# Recognition of Bacillus subtilis YmfJ by a helical minibinder

The surface that the binder covers on YmfJ, an uncharacterized protein from Bacillus subtilis, is built mostly from helices. Aromatic and aliphatic side chains dominate it, with charged groups scattered among them.

Target sequence: MSVLENWDSWKNFLGDRLNYAQDKGMSQDTITDLATEIGSYLANEVESKNEQEKVLADLWSVASKDEQHAIANMMVKLVENNSTH

Starting binder, 83 residues: MSLKERILRAILKVLKVAKKQLKEGKRDKAVDTLTEFYAERFDFSEDEIRELVKYRIDNAGAGFLMNALFSILMVAPSEIEKQ

Computed backbone of the complex, before any changes:
């Protein structure tokens, strides 16, 4: 089995890593804060490869910091709900 | 420096290097840079990490936030252990 086969396998992989980091003591708030900051860096590199990502990057570009944090938190929750554990 | 700041700084540093390598057309070097950065983790073999890195680079459509989470979740356990 490869985590590279599809979107669901990718989410499951990240969900397992999320559980591992939380078991080591990383708070979900810290993960979300980091995802907001790193996401902002990566959002500047989104190109016209994929309309879904272009829409998300455009939303991110007009979002307040609080709104960006909310988007990042929703992504963390999505990954959390797809953990194999 | 706080745990959060250490993780952020380390990740942004390596992403900046990899971005430069990709802009110069050096995909294999960018794969090496990211793989070496994550291979400090004992959970996965270097080969497994390399395949995950290739997937991330080739599938930017998996989302910039998923890529951010990937970076965080590969780094955080080792940084926590350093406390």
């Amino acid at each position: 089995m490869s985590v590279l086969e599809n979107w669901d396998s990718w989410k499951n992989f990240l969900g397992d890593r999320l559980n591992y980091a939380q078991d080591k003591g990383m708070s979900q708030d810290t993960i979300t804060d980091l995802a907001t900051e790193i996401g902002s860096y990566l959002a500047n590199e989104v190109e016209s490869k994929n309309e879904q990502e272009k829409v998300l990057a455009d939303l991110w570009s007009v979002a307040s910091k609080d709104e960006q944090h909310a988007i990042a938190n929703m992504m963390v929750k999505l990954v959390e709900n797809n953990s194999t554990h | 420096m706080s745990l959060k700041e250490r993780i952020l700084r380390a990740i942004l540093k390596v992403l900046k290097v990899a971005k430069k390598q990709l802009k110069e057309g050096k995909r294999d070097k960018a794969v090496d840079t990211l793989t070496e950065f994550y291979a400090e983790r004992f959970d996965f073999s270097e080969d497994e990490i390399r395949e995950l890195v290739k997937y991330r680079i080739d599938n930017a459509g998996a989302g910039f936030l998923m890529n951010a989470l990937f970076s965080i979740l590969m780094v955080a356990p080792s940084e926590i252990e350093k406390q």

All structures and binding outcomes described here are computed predictions, and none comes from an assay.

At the outset, the binder's first helix lies along target Leu34, Ile38 and Tyr41. Its fourth helix reaches from target Trp60 past Trp10 and Met75 to Met26. Each variant is compared with the parent, the best design so far, and its replacements are carried forward only if it becomes the new parent.

## 1. Position 63

As a result of serine in place of Gly63, predicted affinity holds. The loop glycine only grazes target Glu53, whereas serine makes a backbone hydrogen bond to it and rests against target Trp7. These additions bring no evident advantage, and glycine stays.

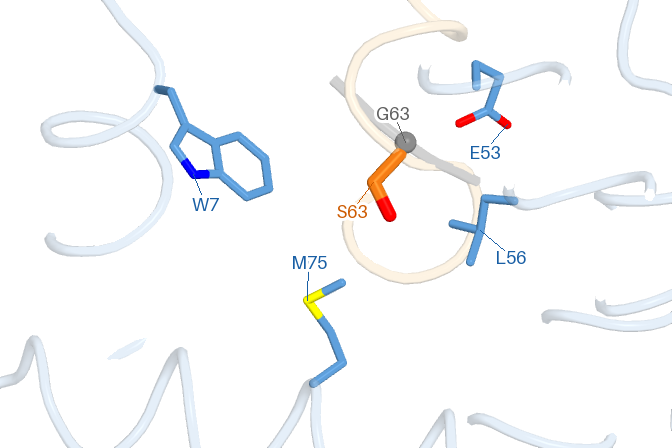
Serine (orange) in place of Gly63 (gray), with target Trp7, Glu53, Leu56 and Met75 (blue). These views use one predicted model apiece and draw its polar contacts as dashes; the text follows the consensus of the predictions, so the two can differ.

## 2. Positions 4, 44 and 61

Carrying methionine in place of Lys4, aspartate in place of Phe44 and histidine in place of Gly61, the design is predicted to bind much like the parent. Met4 still touches target Leu34 but cannot keep the salt bridge to Asp33. Asp44 exchanges packing against target Phe13 and Arg17 for a salt bridge with that arginine, and His61 hardly meets the target. Gains and losses may cancel.

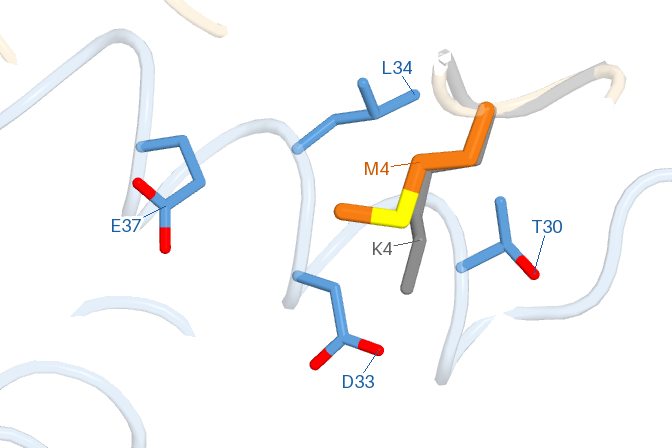
Methionine in place of Lys4, with target Thr30, Asp33, Leu34 and Glu37.

## 3. Position 80

Computed affinity with phenylalanine in place of Ile80 stands level with that of the parent. Isoleucine, near the end of the fourth helix, lies against target Lys24 and Met26, while the ring finds no lasting partner. This suggests that packing here contributes little.

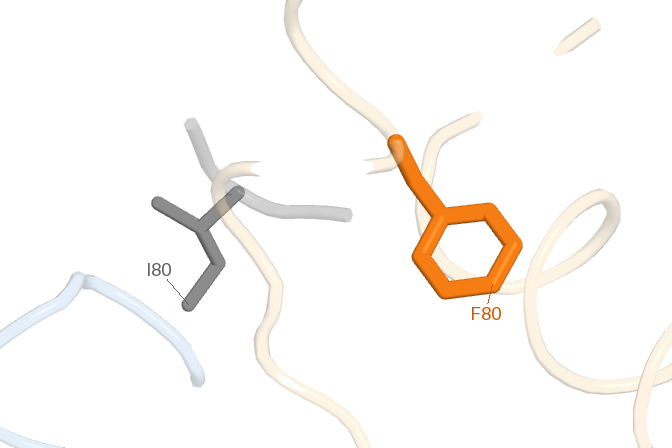
Phenylalanine in place of Ile80, with the old binder laid onto the new pose and no target residue near enough to draw.

## 4. Positions 48, 54 and 66

Next to the parent, the variant with threonine in place of Glu48, glutamate in place of Lys54 and leucine in place of Met66 is expected to bind about equally well. Positions 48 and 54, in the third helix, have no stable target contact before or after. Leu66 keeps target Trp7, Trp10 and Leu14 but gives up Lys11, Met75 and Val79, at no apparent net cost.

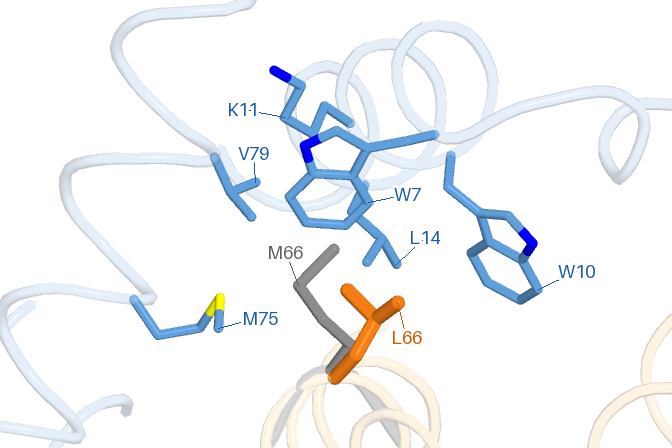
Leucine in place of Met66, with target Trp7, Trp10, Lys11, Leu14, Met75 and Val79.

## 5. Position 19

When valine is introduced in place of Lys19, the modelled complex is slightly tighter. The salt bridge from position 19 to target Glu45 disappears, and valine only brushes target Tyr41, Glu45 and Val46. Binder Lys23, a turn further along the first helix, takes over the pairing, which may explain why the charge can be spared. This variant becomes the parent.

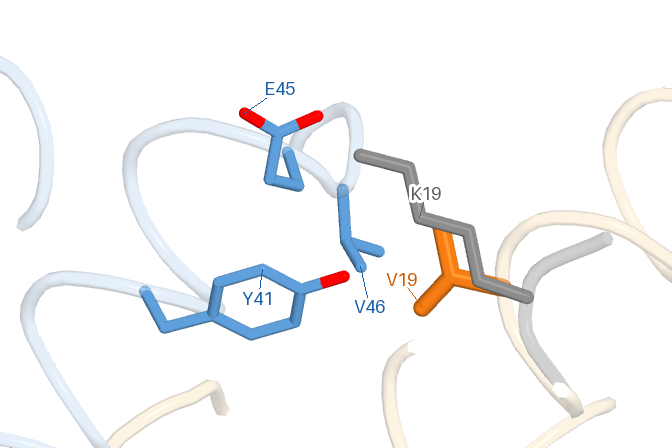
Valine in place of Lys19, with target Tyr41, Glu45 and Val46.

## 6. Positions 65, 68 and 69

As a result of isoleucine in place of Leu65, tryptophan in place of Ala68 and methionine in place of Leu69, predicted affinity decreases. Ile65 trades target Ala72 for Leu56, and Met69 keeps the leucine's partners. Where alanine meets only target Ile38, tryptophan also reaches Ala35, Gly39, Ala72 and Met75. Its bulk may crowd the fourth helix against the target, although the replacements are not tested separately.

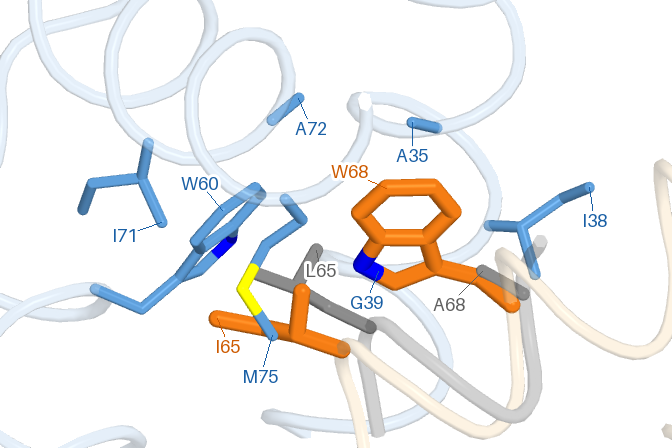
Isoleucine in place of Leu65 and tryptophan in place of Ala68, with target residues including Ile38, Trp60, Ala72 and Met75.

## 7. Position 19

Carrying isoleucine in place of Val19, the design is predicted to bind about as strongly as the parent. The larger side chain settles against target Tyr41, Glu45 and Val46, which valine only skims, while binder Glu81 loses its salt bridge to target Lys24. The fuller packing yields no net gain, so valine remains.

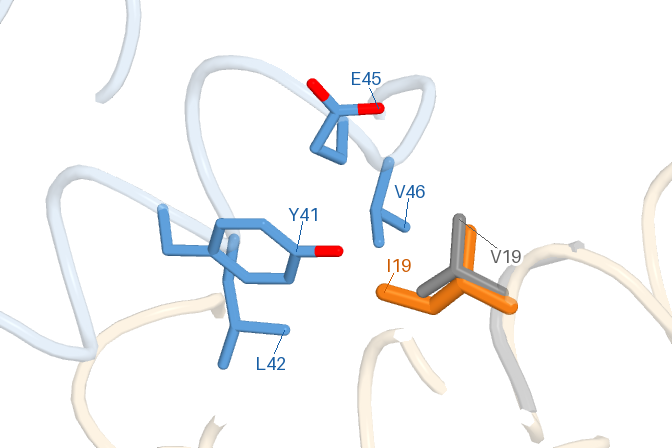
Isoleucine in place of Val19, with target Tyr41, Leu42, Glu45 and Val46.

## 8. Position 72

Computed affinity with leucine in place of Ile72 stands below that of the parent. From the middle of the fourth helix, isoleucine fits against target Leu34, Ala35 and Ile38. Leucine shifts to target Ile31 and Leu34, and binder Leu65 and Met66 both lose target Met75. Since the isomers share size and nonpolar character, the position of the branch probably determines the fit.

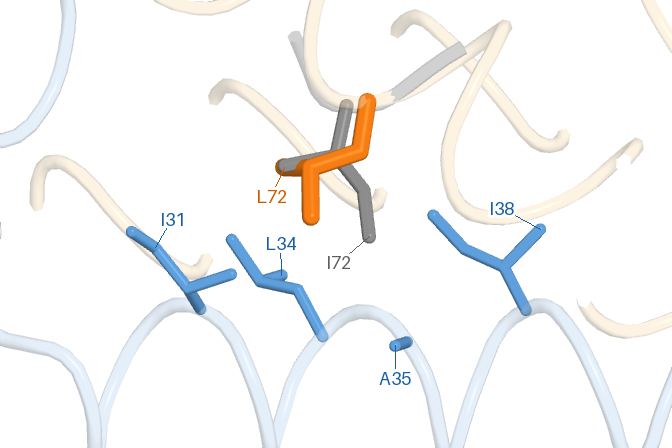
Leucine in place of Ile72, with target Ile31, Leu34, Ala35 and Ile38.

## 9. Positions 12, 63 and 76

Next to the parent, the variant with tyrosine in place of Leu12, lysine in place of Gly63 and phenylalanine in place of Ala76 is expected to bind worse. Tyr12 keeps target Tyr41 and adds a hydrogen bond to the Glu37 backbone. Lys63 meets target Trp7 but lacks the backbone hydrogen bond to Glu53 that glycine makes in this parent. Phe76 spreads from target Met26 onto Ala21 and Lys24, while binder Leu3 loses Met26. The contacts single out no cause.

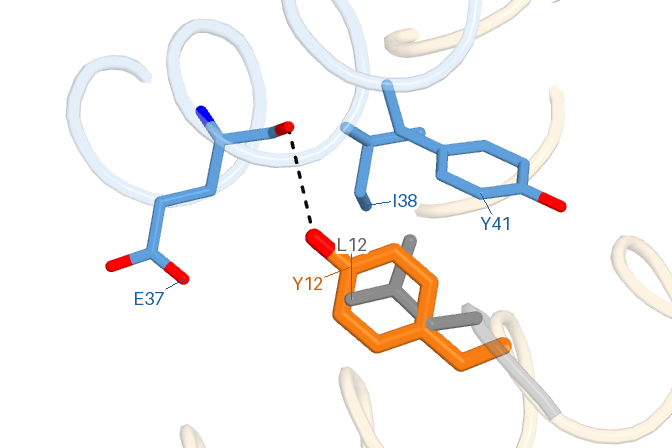
Tyrosine in place of Leu12, with target Glu37, Ile38 and Tyr41.

## 10. Positions 57 and 63

When valine in place of Ile57 and serine in place of Gly63 are introduced, predicted binding is essentially no different. Position 57 keeps its backbone hydrogen bond to target Lys49, which need not depend on the side chain. Ser63 loses the glycine's bond to target Glu53 and makes only glancing contacts.

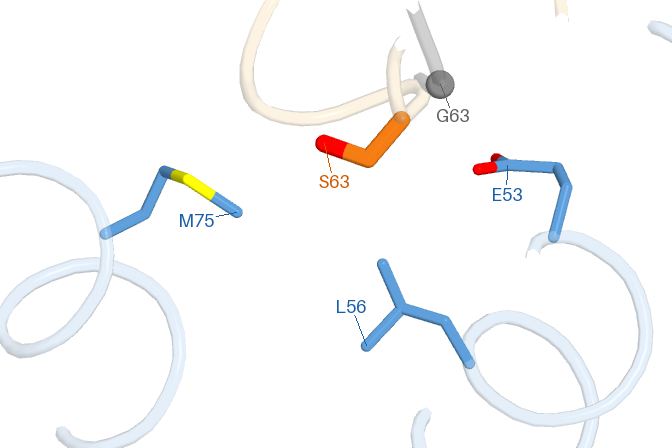
Serine in place of Gly63, with target Glu53, Leu56 and Met75.

## 11. Position 44

As a result of leucine in place of Phe44, computed affinity holds. This loop residue lets go of target Arg17 but stays against Phe13, so a smaller nonpolar side chain appears to serve as well as the ring.

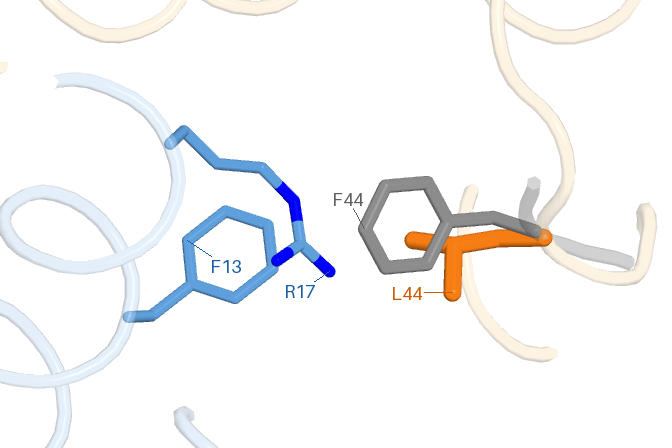
Leucine in place of Phe44, with target Phe13 and Arg17.

## 12. Positions 16 and 66

Carrying leucine in place of both Lys16 and Met66, the design is predicted to be a weaker binder than the parent. Position 16 touches target Tyr41 either way. Leu66 retains target Trp7 and Met75 but loses Trp10, Lys11, Leu14 and Val79. That loss may matter, but Leu66 is tolerated in variant 4, so Leu16 or the combination could be responsible.

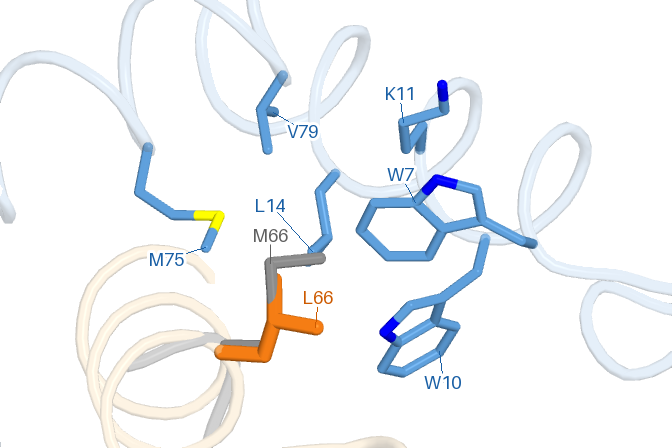
Leucine in place of Met66, with target Trp7, Trp10, Lys11, Leu14, Met75 and Val79.

## 13. Position 67

Modelled affinity with phenylalanine in place of Asn67 stands level with that of the parent. The ring lies against target Leu42, which asparagine scarcely reaches, while binder Glu81 loses its salt bridge to target Lys24. Covering this extra nonpolar patch brings no overall benefit.

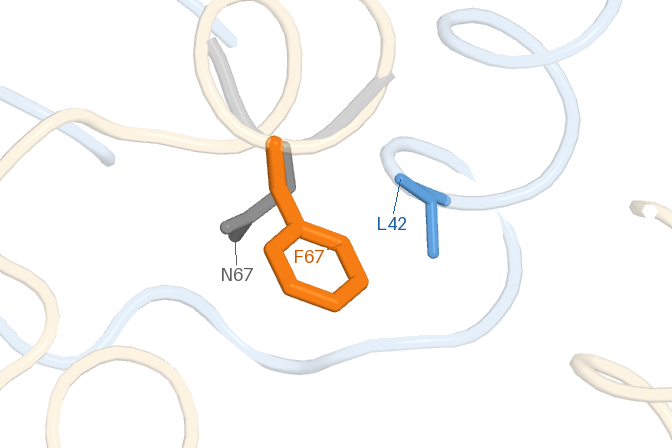
Phenylalanine in place of Asn67, with target Leu42.

## 14. Positions 60, 63 and 66

Next to the parent, the variant with tyrosine in place of Ala60, asparagine in place of Gly63 and serine in place of Met66 is expected to bind better. Ser66 gives up most of methionine's packing, but stays against target Trp7 and hydrogen-bonds to Trp10, whose indole NH can partner a hydroxyl. Tyr60 loses alanine's contact with target Lys49, and Asn63 exchanges the backbone bond to target Glu53 for light contacts. The serine's bond may help, but the gain belongs to the set, which passes into the new parent.

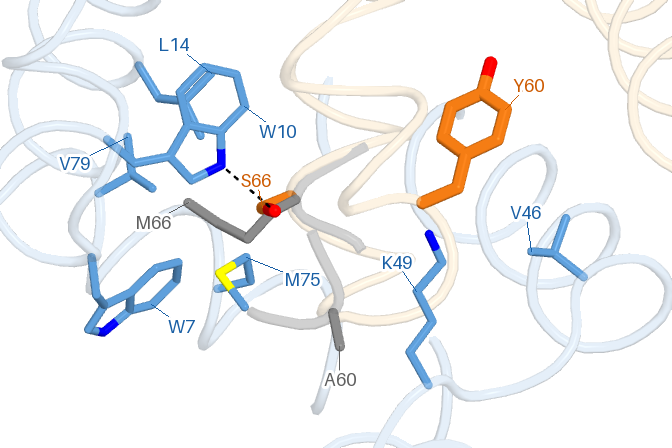
Serine in place of Met66 and tyrosine in place of Ala60, with target residues including Trp7, Trp10, Lys49 and Met75.

## 15. Positions 15 and 64

When isoleucine in place of Leu15 and threonine in place of Phe64 are introduced, the modelled complex is weaker. Ile15 keeps target Tyr41 but loses Leu42. Phe64 nestles among target Gly39, Ala43, Leu56, Ala57 and Trp60, whereas threonine touches Gly39 and Leu42 and hydrogen-bonds to Glu53. Polar bonds may not repay the lost aromatic packing, though Ile15 could also account for the decline.

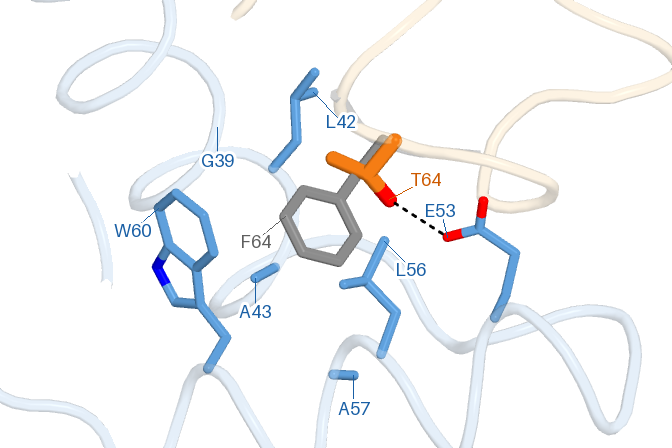
Threonine in place of Phe64, with target residues including Gly39, Glu53, Leu56 and Trp60.

## 16. Positions 56 and 81

As a result of valine in place of Arg56 and histidine in place of Glu81, predicted affinity increases. Arginine has no steady partner, whereas valine brings a nonpolar group from the third helix against target Trp10. His81 gives up the salt bridge to target Lys24. The new packing is a plausible explanation, but neither replacement is tested alone. Both enter the new parent.

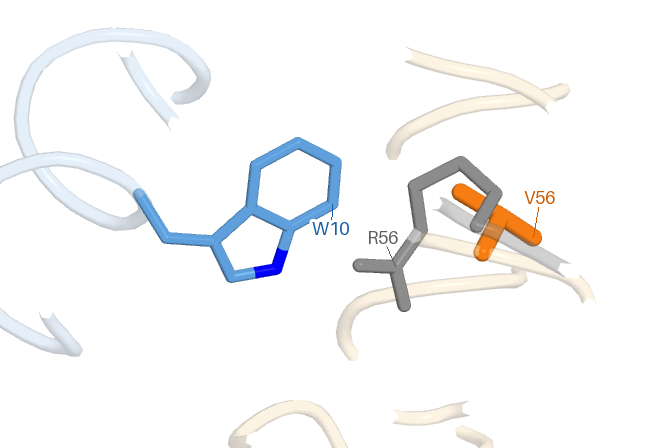
Valine in place of Arg56, with target Trp10.

## 17. Positions 68 and 80

Carrying valine in place of Ala68 and leucine in place of Ile80, the design is predicted to be a far weaker binder than the parent. Val68 extends beyond target Ile38 to Ala35 and Leu42, and Leu80 adds target Gly25 to Lys24 and Met26. Meanwhile, binder Leu15 and Val19 lose target Tyr41. Together with variant 6, this suggests that bulk at position 68 disturbs the seating of the helices, although Leu80 may contribute.

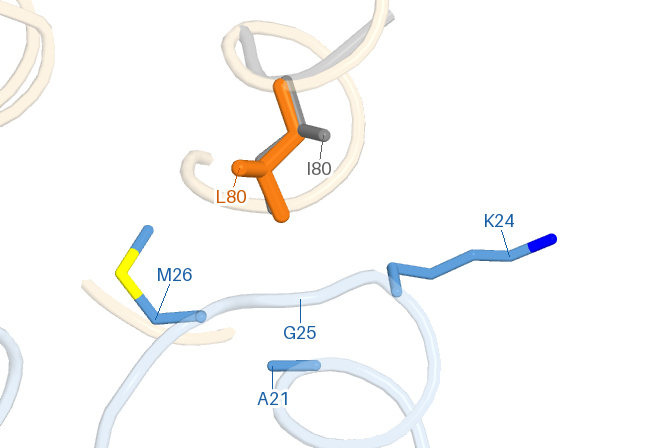
Leucine in place of Ile80, with target Ala21, Lys24, Gly25 and Met26.

## 18. Position 15

Computed affinity with isoleucine in place of Leu15 stands below that of the parent. Both isomers touch target Tyr41, but binder Val19 moves from that ring to target Val46. Branching close to the backbone may suit this helical site less well. The result also cautions against attributing the loss in variant 15 to Thr64 alone.

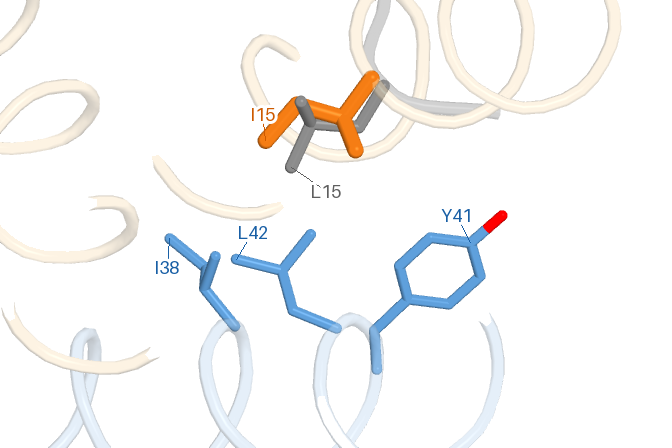
Isoleucine in place of Leu15, with target Ile38, Tyr41 and Leu42.

## 19. Position 63

Next to the parent, the variant with glycine in place of Asn63 is expected to bind worse. In this parent asparagine rests against target Leu56, whereas glycine merely grazes Glu53. The reversal isolates a contribution from Asn63, perhaps through packing on Leu56 that neither glycine nor serine achieves. Asparagine stays.

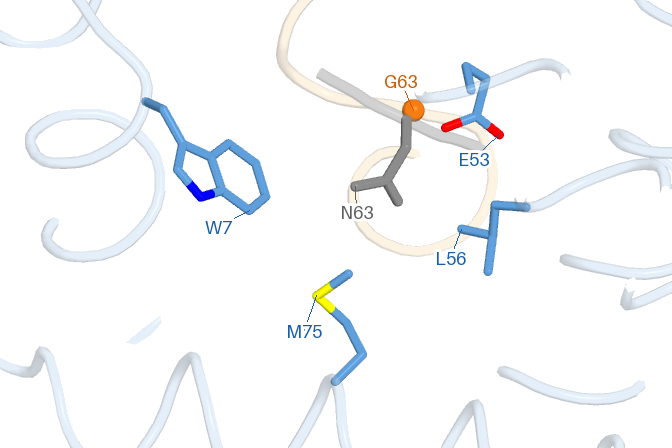
Glycine in place of Asn63, with target Trp7, Glu53, Leu56 and Met75.

## The resulting design and what YmfJ asks of a binder

The best design overall is variant 16, predicted to bind far better than the start. It carries Val19, Val56, Tyr60, Asn63, Ser66 and His81.

Final sequence: MSLKERILRAILKVLKVAVKQLKEGKRDKAVDTLTEFYAERFDFSEDEIRELVKYVIDNYGANFLSNALFSILMVAPSEIHKQ

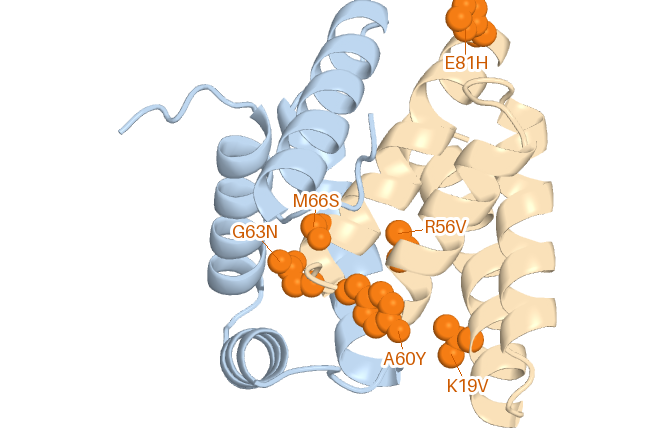
The whole final complex, with the target pale blue, the binder pale orange and side chains that differ from the start as orange spheres.

The predictions favor a nonpolar core of closely matched shape. On the binder's fourth helix, Phe64 and Leu65 meet target Trp60, Leu69 meets target Met75, and Phe70 meets target Trp10 and Phe13. On the first, Leu8, Ile11, Leu12 and Leu15 follow the target helix from Leu34 to Tyr41. Single replacements support isoleucine over leucine at binder position 72, leucine over isoleucine at 15, and asparagine over glycine at 63. Valine is slightly preferred to lysine at 19, with binder Lys23 available to pair with target Glu45.

Combined replacements point, less certainly, to alanine at 68, an aromatic ring at 64, and a nonpolar valine at 56 and a hydrogen-bonding serine at 66 beside target Trp10. Binder positions 44 and 67 tolerate the alternatives tried. The predictions argue against enlarging position 68, treating leucine and isoleucine as interchangeable, and adding bulk merely to touch more of the target.